The target, a DUF402 domain-containing protein from Actinomycetes: MSDRRWRPGETVVERFHRPDGSIGQIHPLRVLEDDGRVLLAWLPAGTPIVGSRLADGRLMRDAPLEQRFRIPRVPVADSWHGASTLRRIPEDEWSSVWWFFDLEGRFKNWYVNLEIPLGRTPGAVDRIDGVLDVVVERDGSWRWDDEDEAEAALEVGRLTLDQFDRLRAEGERIGALAERGAYPFDGTGTDFRPDAGWPAPELPAELSPRSGGGSAPARR

The starting design, a 63-residue minibinder: MTNQERLDAARERLAANPDGVTRAMLNLLAFAHTAIEAGDPKWASMVLTGYEIQIDEDEARRQ

Modelled complex:
Amino acid sequence: MSDRRWRPGETVVERFHRPDGSIGQIHPLRVLEDDGRVLLAWLPAGTPIVGSRLADGRLMRDAPLEQRFRIPRVPVADSWHGASTLRRIPEDEWSSVWWFFDLEGRFKNWYVNLEIPLGRTPGAVDRIDGVLDVVVERDGSWRWDDEDEAEAALEVGRLTLDQFDRLRAEGERIGALAERGAYPFDGTGTDFRPDAGWPAPELPAELSPRSGGGSAPARR
Amino acid sequence: MTNQERLDAARERLAANPDGVTRAMLNLLAFAHTAIEAGDPKWASMVLTGYEIQIDEDEARRQ
């Protein structure tokens, strides 16, 4: 794996992997800053993405919890709904931090996606979605999100107990930062405005769930 | 049907309804093509299944 360092204005994708090596979702991002360890990038609301459905056509939230990890999932055409996101994606941390902005461009809250880093490949940053997440409010209060799904994922073997424990520890670390008002929850980025001339990032035509060279995660 | 036959049929169905074409649907067909060319039949099949679900829904809405 060569060092990957993307330039401002480039498009890269975030790929969310499953333990079996398949790709769950693919989100195109506009690169803002990248030092090779931490990617800062933007995904505007309405951007076409690769989402997921159950292979029987249902949305995951429409299926009983016990089925969501048992029925195969398939990639589908979708769009990023609801909120534009500024994302901080570090290669050496088991989380990424998302700033949510409403349709009027106002900062709403942080969403902390707990993830297992898999490194970078040309055009992509690769993460295993940890299922468990943290929501951080503007006042620094925080809570777990999707605990019942994370427990279901553990029960069916989507997460090992060691992975689950490490994801939970990362969530606790994030919560402690939020309680202290420490970076990234210190107000940095909450007034972000994308360049008015930036086109929405686009999904690349040649990307596959197994593409990207199959290389070890990038290191610092 | 083979993944290539499924892809060809998917392209014909999309062409028959140009008003329903989205950029994301075009990207899925391109991903399926790329997966076939790369010799990844499992990924190609998953992409085609997702596409077929969505085009079936679109066609049903038009009736």
């Amino acid at each position: 794996m060569s060092d990957r360092r993307w330039r401002p204005g480039e498009t890269v994708v975030e790929r969310f992997h499953r333990p079996d090596g398949s790709i769950g979702q693919i989100h195109p991002l506009r690169v803002l800053e990248d030092d090779g360890r931490v990617l800062l990038a933007w995904l505007p609301a309405g951007t076409p993405i690769v989402g997921s459905r159950l292979a029987d056509g249902r949305l995951m939230r429409d299926a009983p919890l016990e089925q969501r990890f048992r029925i195969p999932r398939v990639p589908v055409a979708d769009s990023w709904h609801g909120a534009s996101t500024l994302r901080r994606i570090p290669e050496d941390e088991w989380s990424s931090v998302w700033w949510f902005f409403d349709l009027e461009g106002r900062f709403k809250n942080w969403y902390v996606n707990l993830e297992i880093p898999l490194g970078r490949t040309p055009g992509a940053v690769d993460r295993i979605d940890g299922v468990l997440d943290v929501v951080v409010e503007r006042d620094g209060s925080w809570r777990w999100d999707d605990e019942d799904e994370a427990e279901a994922a553990l029960e069916v073997g989507r997460l090992t107990l060691d992975q689950f424990d490490r994801l939970r520890a990362e969530g606790e670390r994030i919560g402690a930062l939020a309680e202290r008002g420490a970076y990234p929850f210190d107000g940095t980025g909450t007034d972000f405005r994308p360049d008015a001339g930036w086109p929405a990032p686009e999904l690349p035509a040649e990307l596959s769930p197994r593409s990207g060279g199959g290389s070890a995660p990038a290191r610092r | 049907m083979t993944n290539q036959e499924r892809l060809d049929a998917a392209r014909e169905r999309l062409a028959a309804n140009p008003d329903g074409v989205t950029r994301a649907m075009l990207n899925l067909l391109a991903f399926a093509h790329t997966a076939i060319e790369a010799g990844d039949p499992k990924w190609a099949s998953m992409v085609l299944t997702g596409y077929e679900i969505q085009i079936d829904e679109d066609e049903a809405r038009r009736q």

The site combined target strands, notably Val50, Arg53 and Val74 to Ala77, with loops around Ile23 and from Glu202 to Leu207. The binder's helix 2 reached from the strands to the Glu202 loop, while helix 3 lay mainly along the strands. Nothing was tested at the bench: all structures and outcomes here are computed predictions.

## Step 1: Gln54Ile

In helix 3, the binder's Gln54 rested against target Val76 and Ala77 and hydrogen-bonded to the Ala77 backbone. Gln54Ile scored far below the starting design. No reliable pose emerged, possibly because branched, nonpolar isoleucine cannot supply that hydrogen bond.

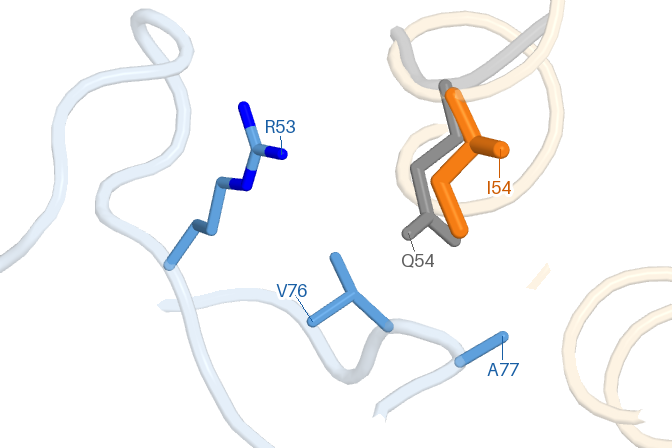
Gln54Ile overlaid on the starting pose, with the old side chain gray, the new one orange, and target Arg53, Val76 and Ala77 blue. In every panel, a dashed line is a polar contact in that particular model; the text follows the consensus of the predictions, so the two can differ.

## Step 2: Asp40Lys

Asp40Lys reversed the charge of a binder loop residue that had no consistent contact with the target. Predicted binding was weaker. Lysine found no lasting partner either, so the contacts did not explain the loss.

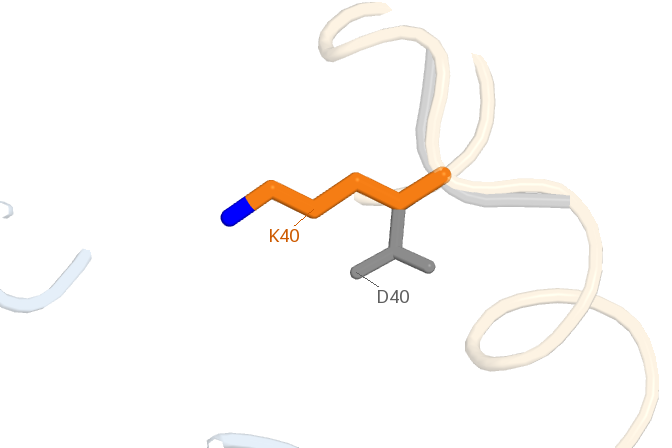
Asp40Lys, with the old binder overlaid on the new pose and no target residue near enough to draw.

## Step 3: Trp43Leu

The binder's Trp43, in helix 3, covered target Ile23, Pro75 and Pro209. Its replacement by leucine ranked worse. Leucine kept Ile23 and Pro209 but lost Pro75, and despite some new contacts elsewhere, the broad indole ring seemed better suited to spanning this nonpolar patch.

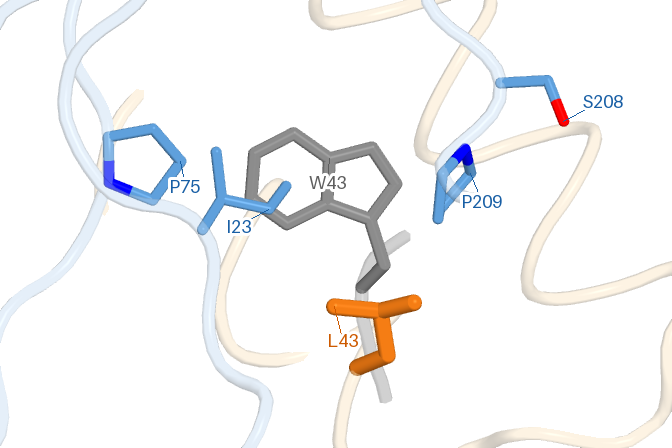
Trp43Leu beside target Ile23, Pro75 and Pro209.

## Step 4: Gly50Arg

Gly50Arg added a long, charged side chain where helix 3 grazed target Val74, Pro75 and Val76. The calculation strongly disfavored it. The binder could not be placed with confidence, which suggested too little room for arginine between helix and strand.

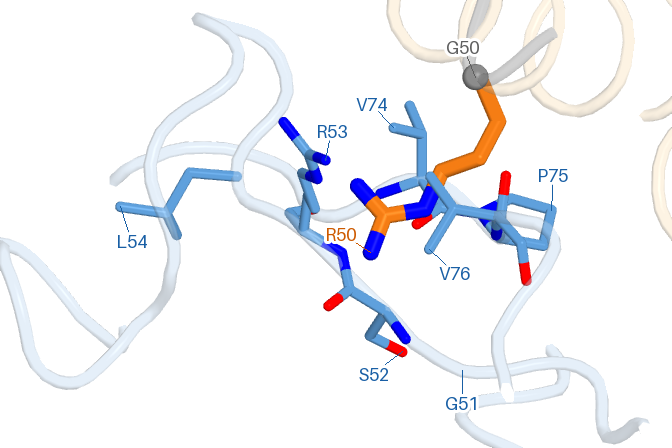
Gly50Arg overlaid on the starting pose, near target Arg53 and Val74 to Val76.

## Step 5: Met25Leu and Glu57Gln

Two binder replacements came together: Met25Leu in helix 2, where methionine brushed target Ala77, and Glu57Gln in helix 3, where glutamate formed a salt bridge with target Arg53. Predicted binding was greatly reduced, and the pose became uncertain. Loss of the charge pair was a plausible cause, but neither replacement was tried alone.

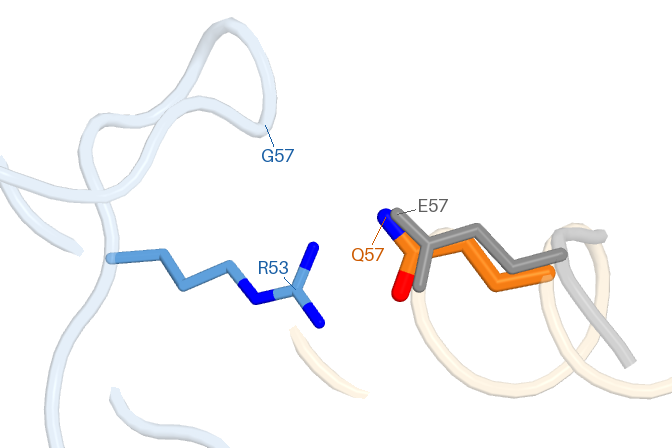
Glu57Gln overlaid on the starting pose, with target Arg53 and Gly57.

## Step 6: Met46Gln

Met46, in the binder's helix 3, leaned on target Pro75. Met46Gln scored above the starting design and became the current lead. Glutamine only skimmed target Ser22, Val74 and Pro75, while binder Leu28 gained contact with target Val50. A polar side chain may have suited this spot, or let the helices settle differently.

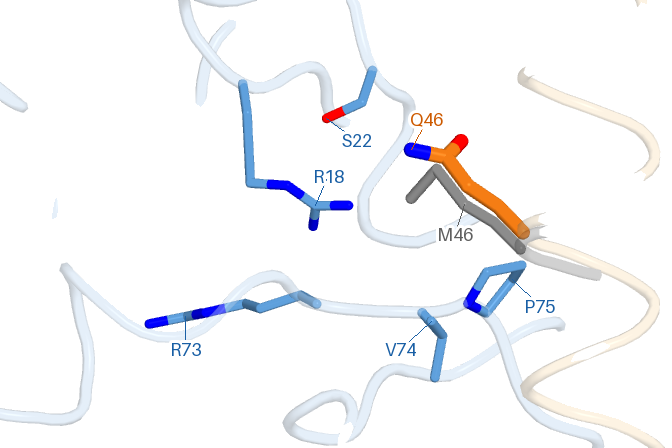
Met46Gln among target Ser22, Val74 and Pro75.

## Step 7: Ile53Lys

Ile53Lys put a positive charge on helix 3 where isoleucine had packed against target Gly57. The variant ranked far worse than the current lead and had no dependable pose. Lysine probably sacrificed nonpolar packing, and nearby target Arg53 may have repelled it.

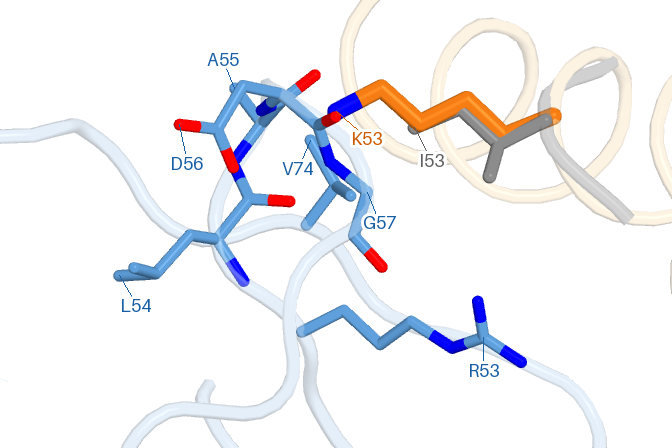
Ile53Lys overlaid on the lead's pose, near target Arg53, Gly57 and Val74.

## Step 8: Phe31Ile and Thr34Tyr

In the current lead's helix 2, Phe31 met target Val50 and Thr34 lightly touched target Glu206. With Phe31Ile and Thr34Tyr together, predicted binding was essentially unchanged, and the pair was not kept. Isoleucine scarcely reached Val50, whereas tyrosine packed against Glu206. A loss and a gain may have cancelled, or neither may have mattered much.

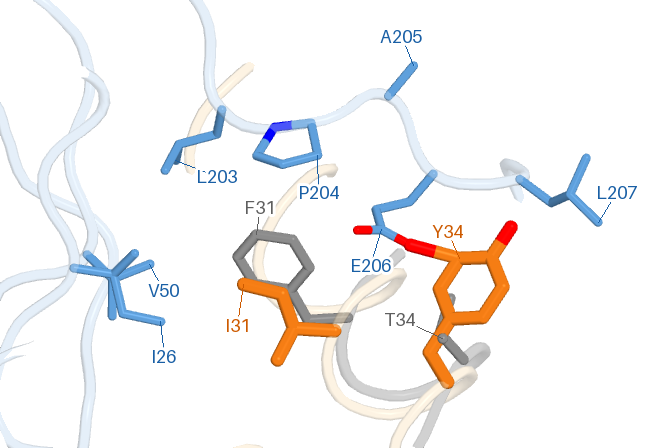
Phe31Ile and Thr34Tyr with target Ile26, Val50 and Leu203 to Leu207.

## Step 9: Gln54Trp

Gln54Trp placed a large aromatic ring at the binder position that contacted target Val76 and hydrogen-bonded to the Ala77 backbone. Predicted binding was much weaker. Tryptophan kept only a glancing contact with Ala77. As with isoleucine, the likely lesson was that this stretch of backbone preferred a more polar partner.

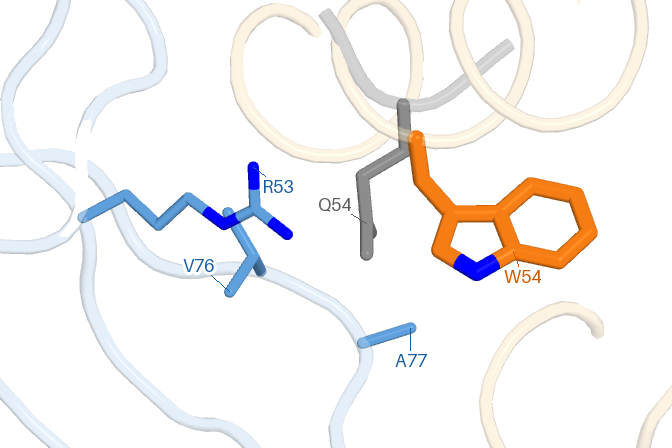
Gln54Trp beside target Arg53, Val76 and Ala77.

## Step 10: Val47Ala and Ile53Lys

This step paired Val47Ala with Ile53Lys in helix 3, where the old residues touched target Pro75 and Gly57, respectively. The pair scored far below the current lead, with no well-defined placement. Ile53Lys had done likewise alone, so the effect of shortening Val47 remained unknown.

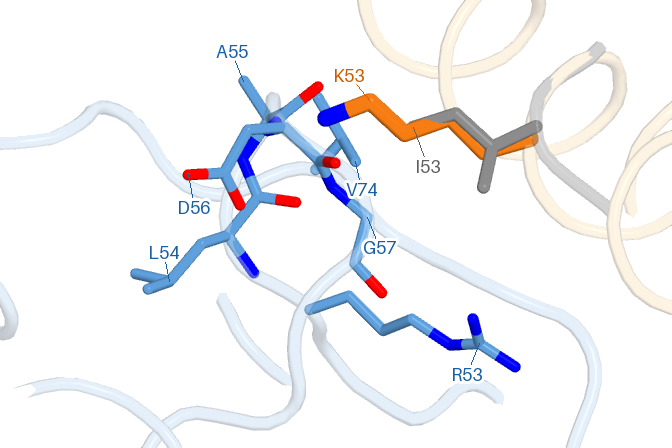
Ile53Lys from the paired variant, overlaid on the lead's pose near target Arg53, Gly57 and Val74.

## Step 11: Leu28Lys

The binder's Leu28, in helix 2, nestled among target Val50, Val76 and Ala77. Leu28Lys was heavily disfavored by the calculation. No trustworthy pose was found, probably because these nonpolar residues could not compensate for burying a charge.

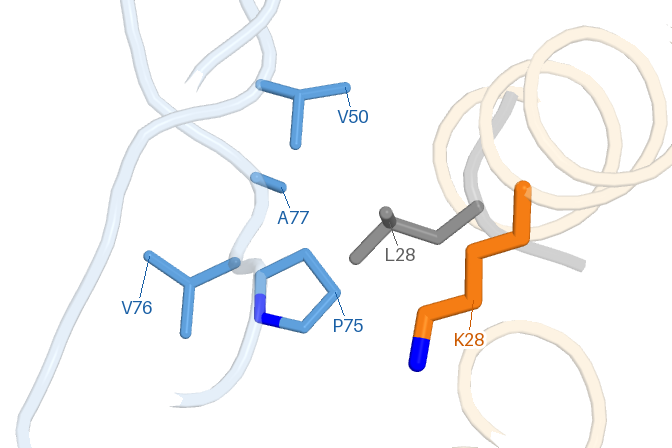
Leu28Lys overlaid on the lead's pose, with target Val50 and Pro75 to Ala77.

## Step 12: Asn27Leu

Asn27Leu exchanged a polar helix 2 residue lying against target Leu203 for a nonpolar one of similar size. Predicted binding improved, making this variant the current lead. Leucine contacted both Leu203 and Glu206, and binder Arg23 gained packing and a backbone hydrogen bond with Leu203. Binder Leu28 also reached target Pro75, although Phe31, Trp43 and Gln54 each lost a contact. A closer fit to the target loop probably outweighed those losses.

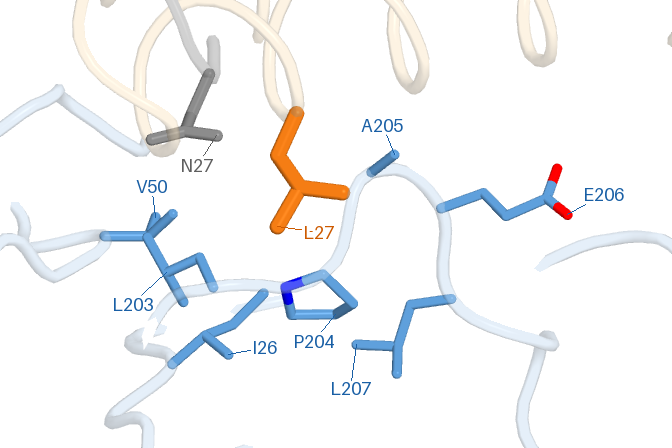
Asn27Leu beside the target loop from Leu203 to Leu207.

## Step 13: Asp40Glu

Asp40Glu kept the charge but lengthened the binder loop residue, which still had no regular target partner. It ranked worse than the current lead. Glutamate just reached target Gly213; binder Trp43 lost target Pro75, while Gln54 regained Val76 and a hydrogen bond to Ala77. Since lysine had also been disfavored, charge alone could not explain the preference for aspartate, which may have helped shape the loop.

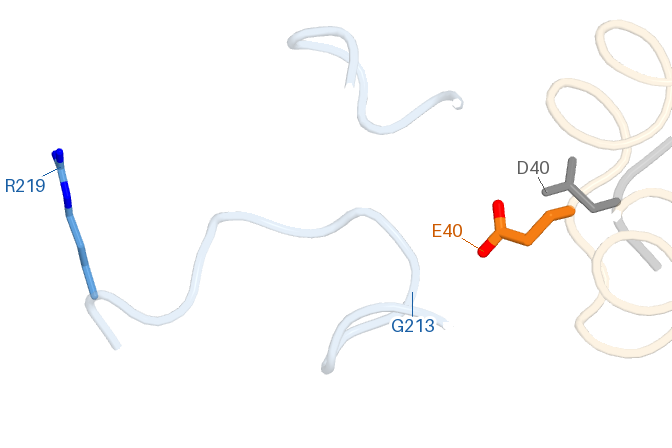
Asp40Glu with target Gly213 and Arg219.

## Step 14: Phe31Met

In the current lead, Phe31 of helix 2 lay against target Ile26. Phe31Met gave stronger predicted binding and was carried forward. Methionine retained Ile26 and added target Leu207, perhaps because a flexible nonpolar chain fitted between them better than a rigid ring.

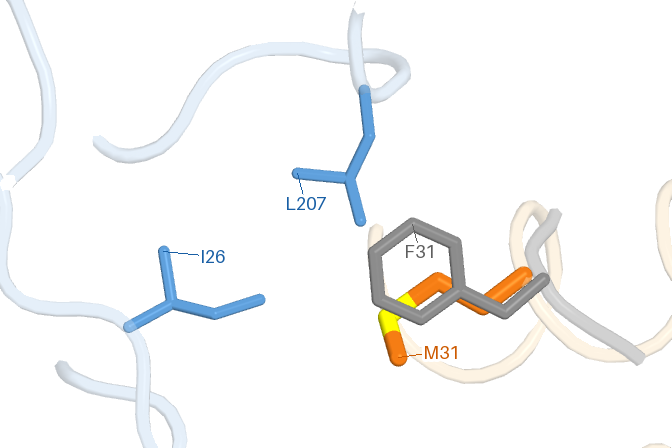
Phe31Met with target Ile26 and Leu207.

## Step 15: Ala24Arg

The binder's Ala24, in helix 2, sat against target Ala77. Ala24Arg scored far below the current lead. Arginine reached target Pro48, Ala77 and Asp78, and binder Gln54 gained contacts, but Leu28 lost its hold on target Val50. The added bulk may have shifted the helix, showing that extra contacts need not improve a prediction.

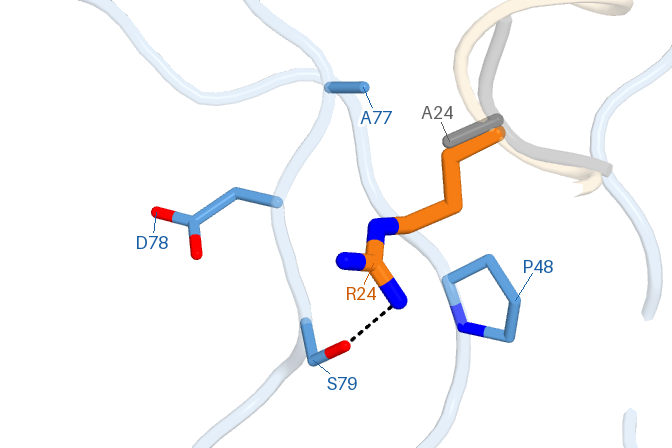
Ala24Arg near target Pro48, Ala77 and Asp78, with the old binder overlaid on the new pose.

## Step 16: Tyr51Leu and Gln54Ser

Tyr51Leu and Gln54Ser were made together in helix 3. Tyrosine had grazed target Pro75, and glutamine, in the current lead, touched target Ala77 without its earlier hydrogen bond. The calculation favored the pair, which became the current lead. Leucine still only grazed Pro75, serine packed against Ala77 and hydrogen-bonded to its backbone, and binder Ile53 moved from target Gly57 to Val76. A short polar side chain may have let the helix approach the strand, but neither replacement could be credited alone.

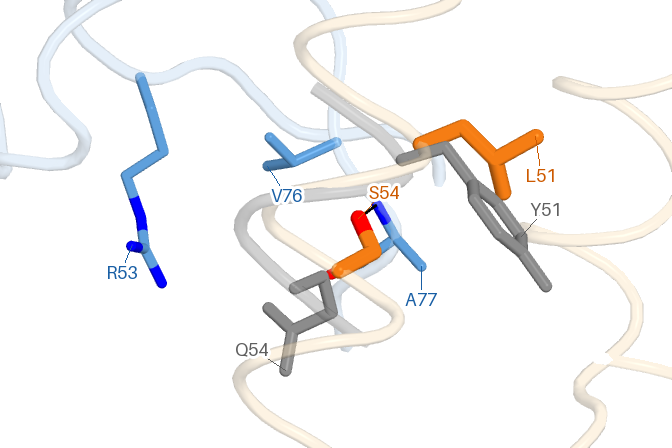
Gln54Ser and Tyr51Leu with target Arg53, Val76 and Ala77.

## The resulting design

The best design carried Asn27Leu, Phe31Met, Met46Gln, Tyr51Leu and Gln54Ser. It ranked far better than the start, and its interface was predicted with confidence.

Its sequence: MTNQERLDAARERLAANPDGVTRAMLLLLAMAHTAIEAGDPKWASQVLTGLEISIDEDEARRQ

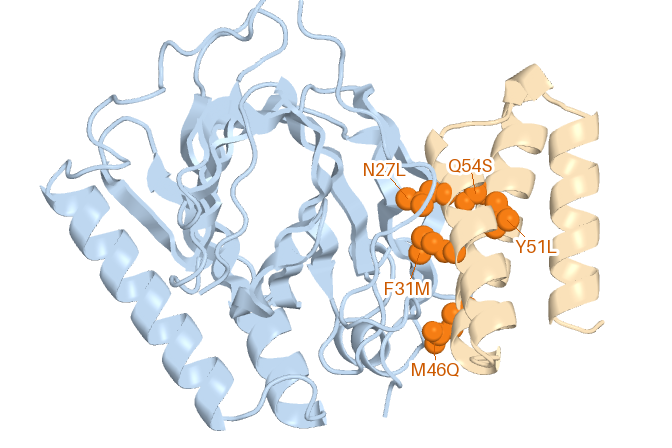
The whole final complex, with the target pale blue, the binder pale orange and the side chains that differ from the start as orange spheres.

On the binder's helix 2, the predictions favored a nonpolar face: small Ala24 against target Ala77, Leu27 along the Leu203 loop, Leu28 on Val50 and Pro75 to Ala77, and flexible Met31 against Ile26 and Leu207. On helix 3, they favored broad Trp43 over target Ile23 and Pro75, nonpolar Ile53 on Val76, glutamine at position 46, and a polar residue at 54 able to bond to the Ala77 backbone. Binder Thr49 on target Val74 and two salt bridges, binder Arg23 to target Glu202 and binder Glu57 to target Arg53, completed the modelled interface, though none of these was varied alone.

The predictions argued against long, positively charged side chains at binder positions 24, 28, 50 and 53, bulky nonpolar ones at 54, leucine at 43, and lysine or glutamate in place of Asp40.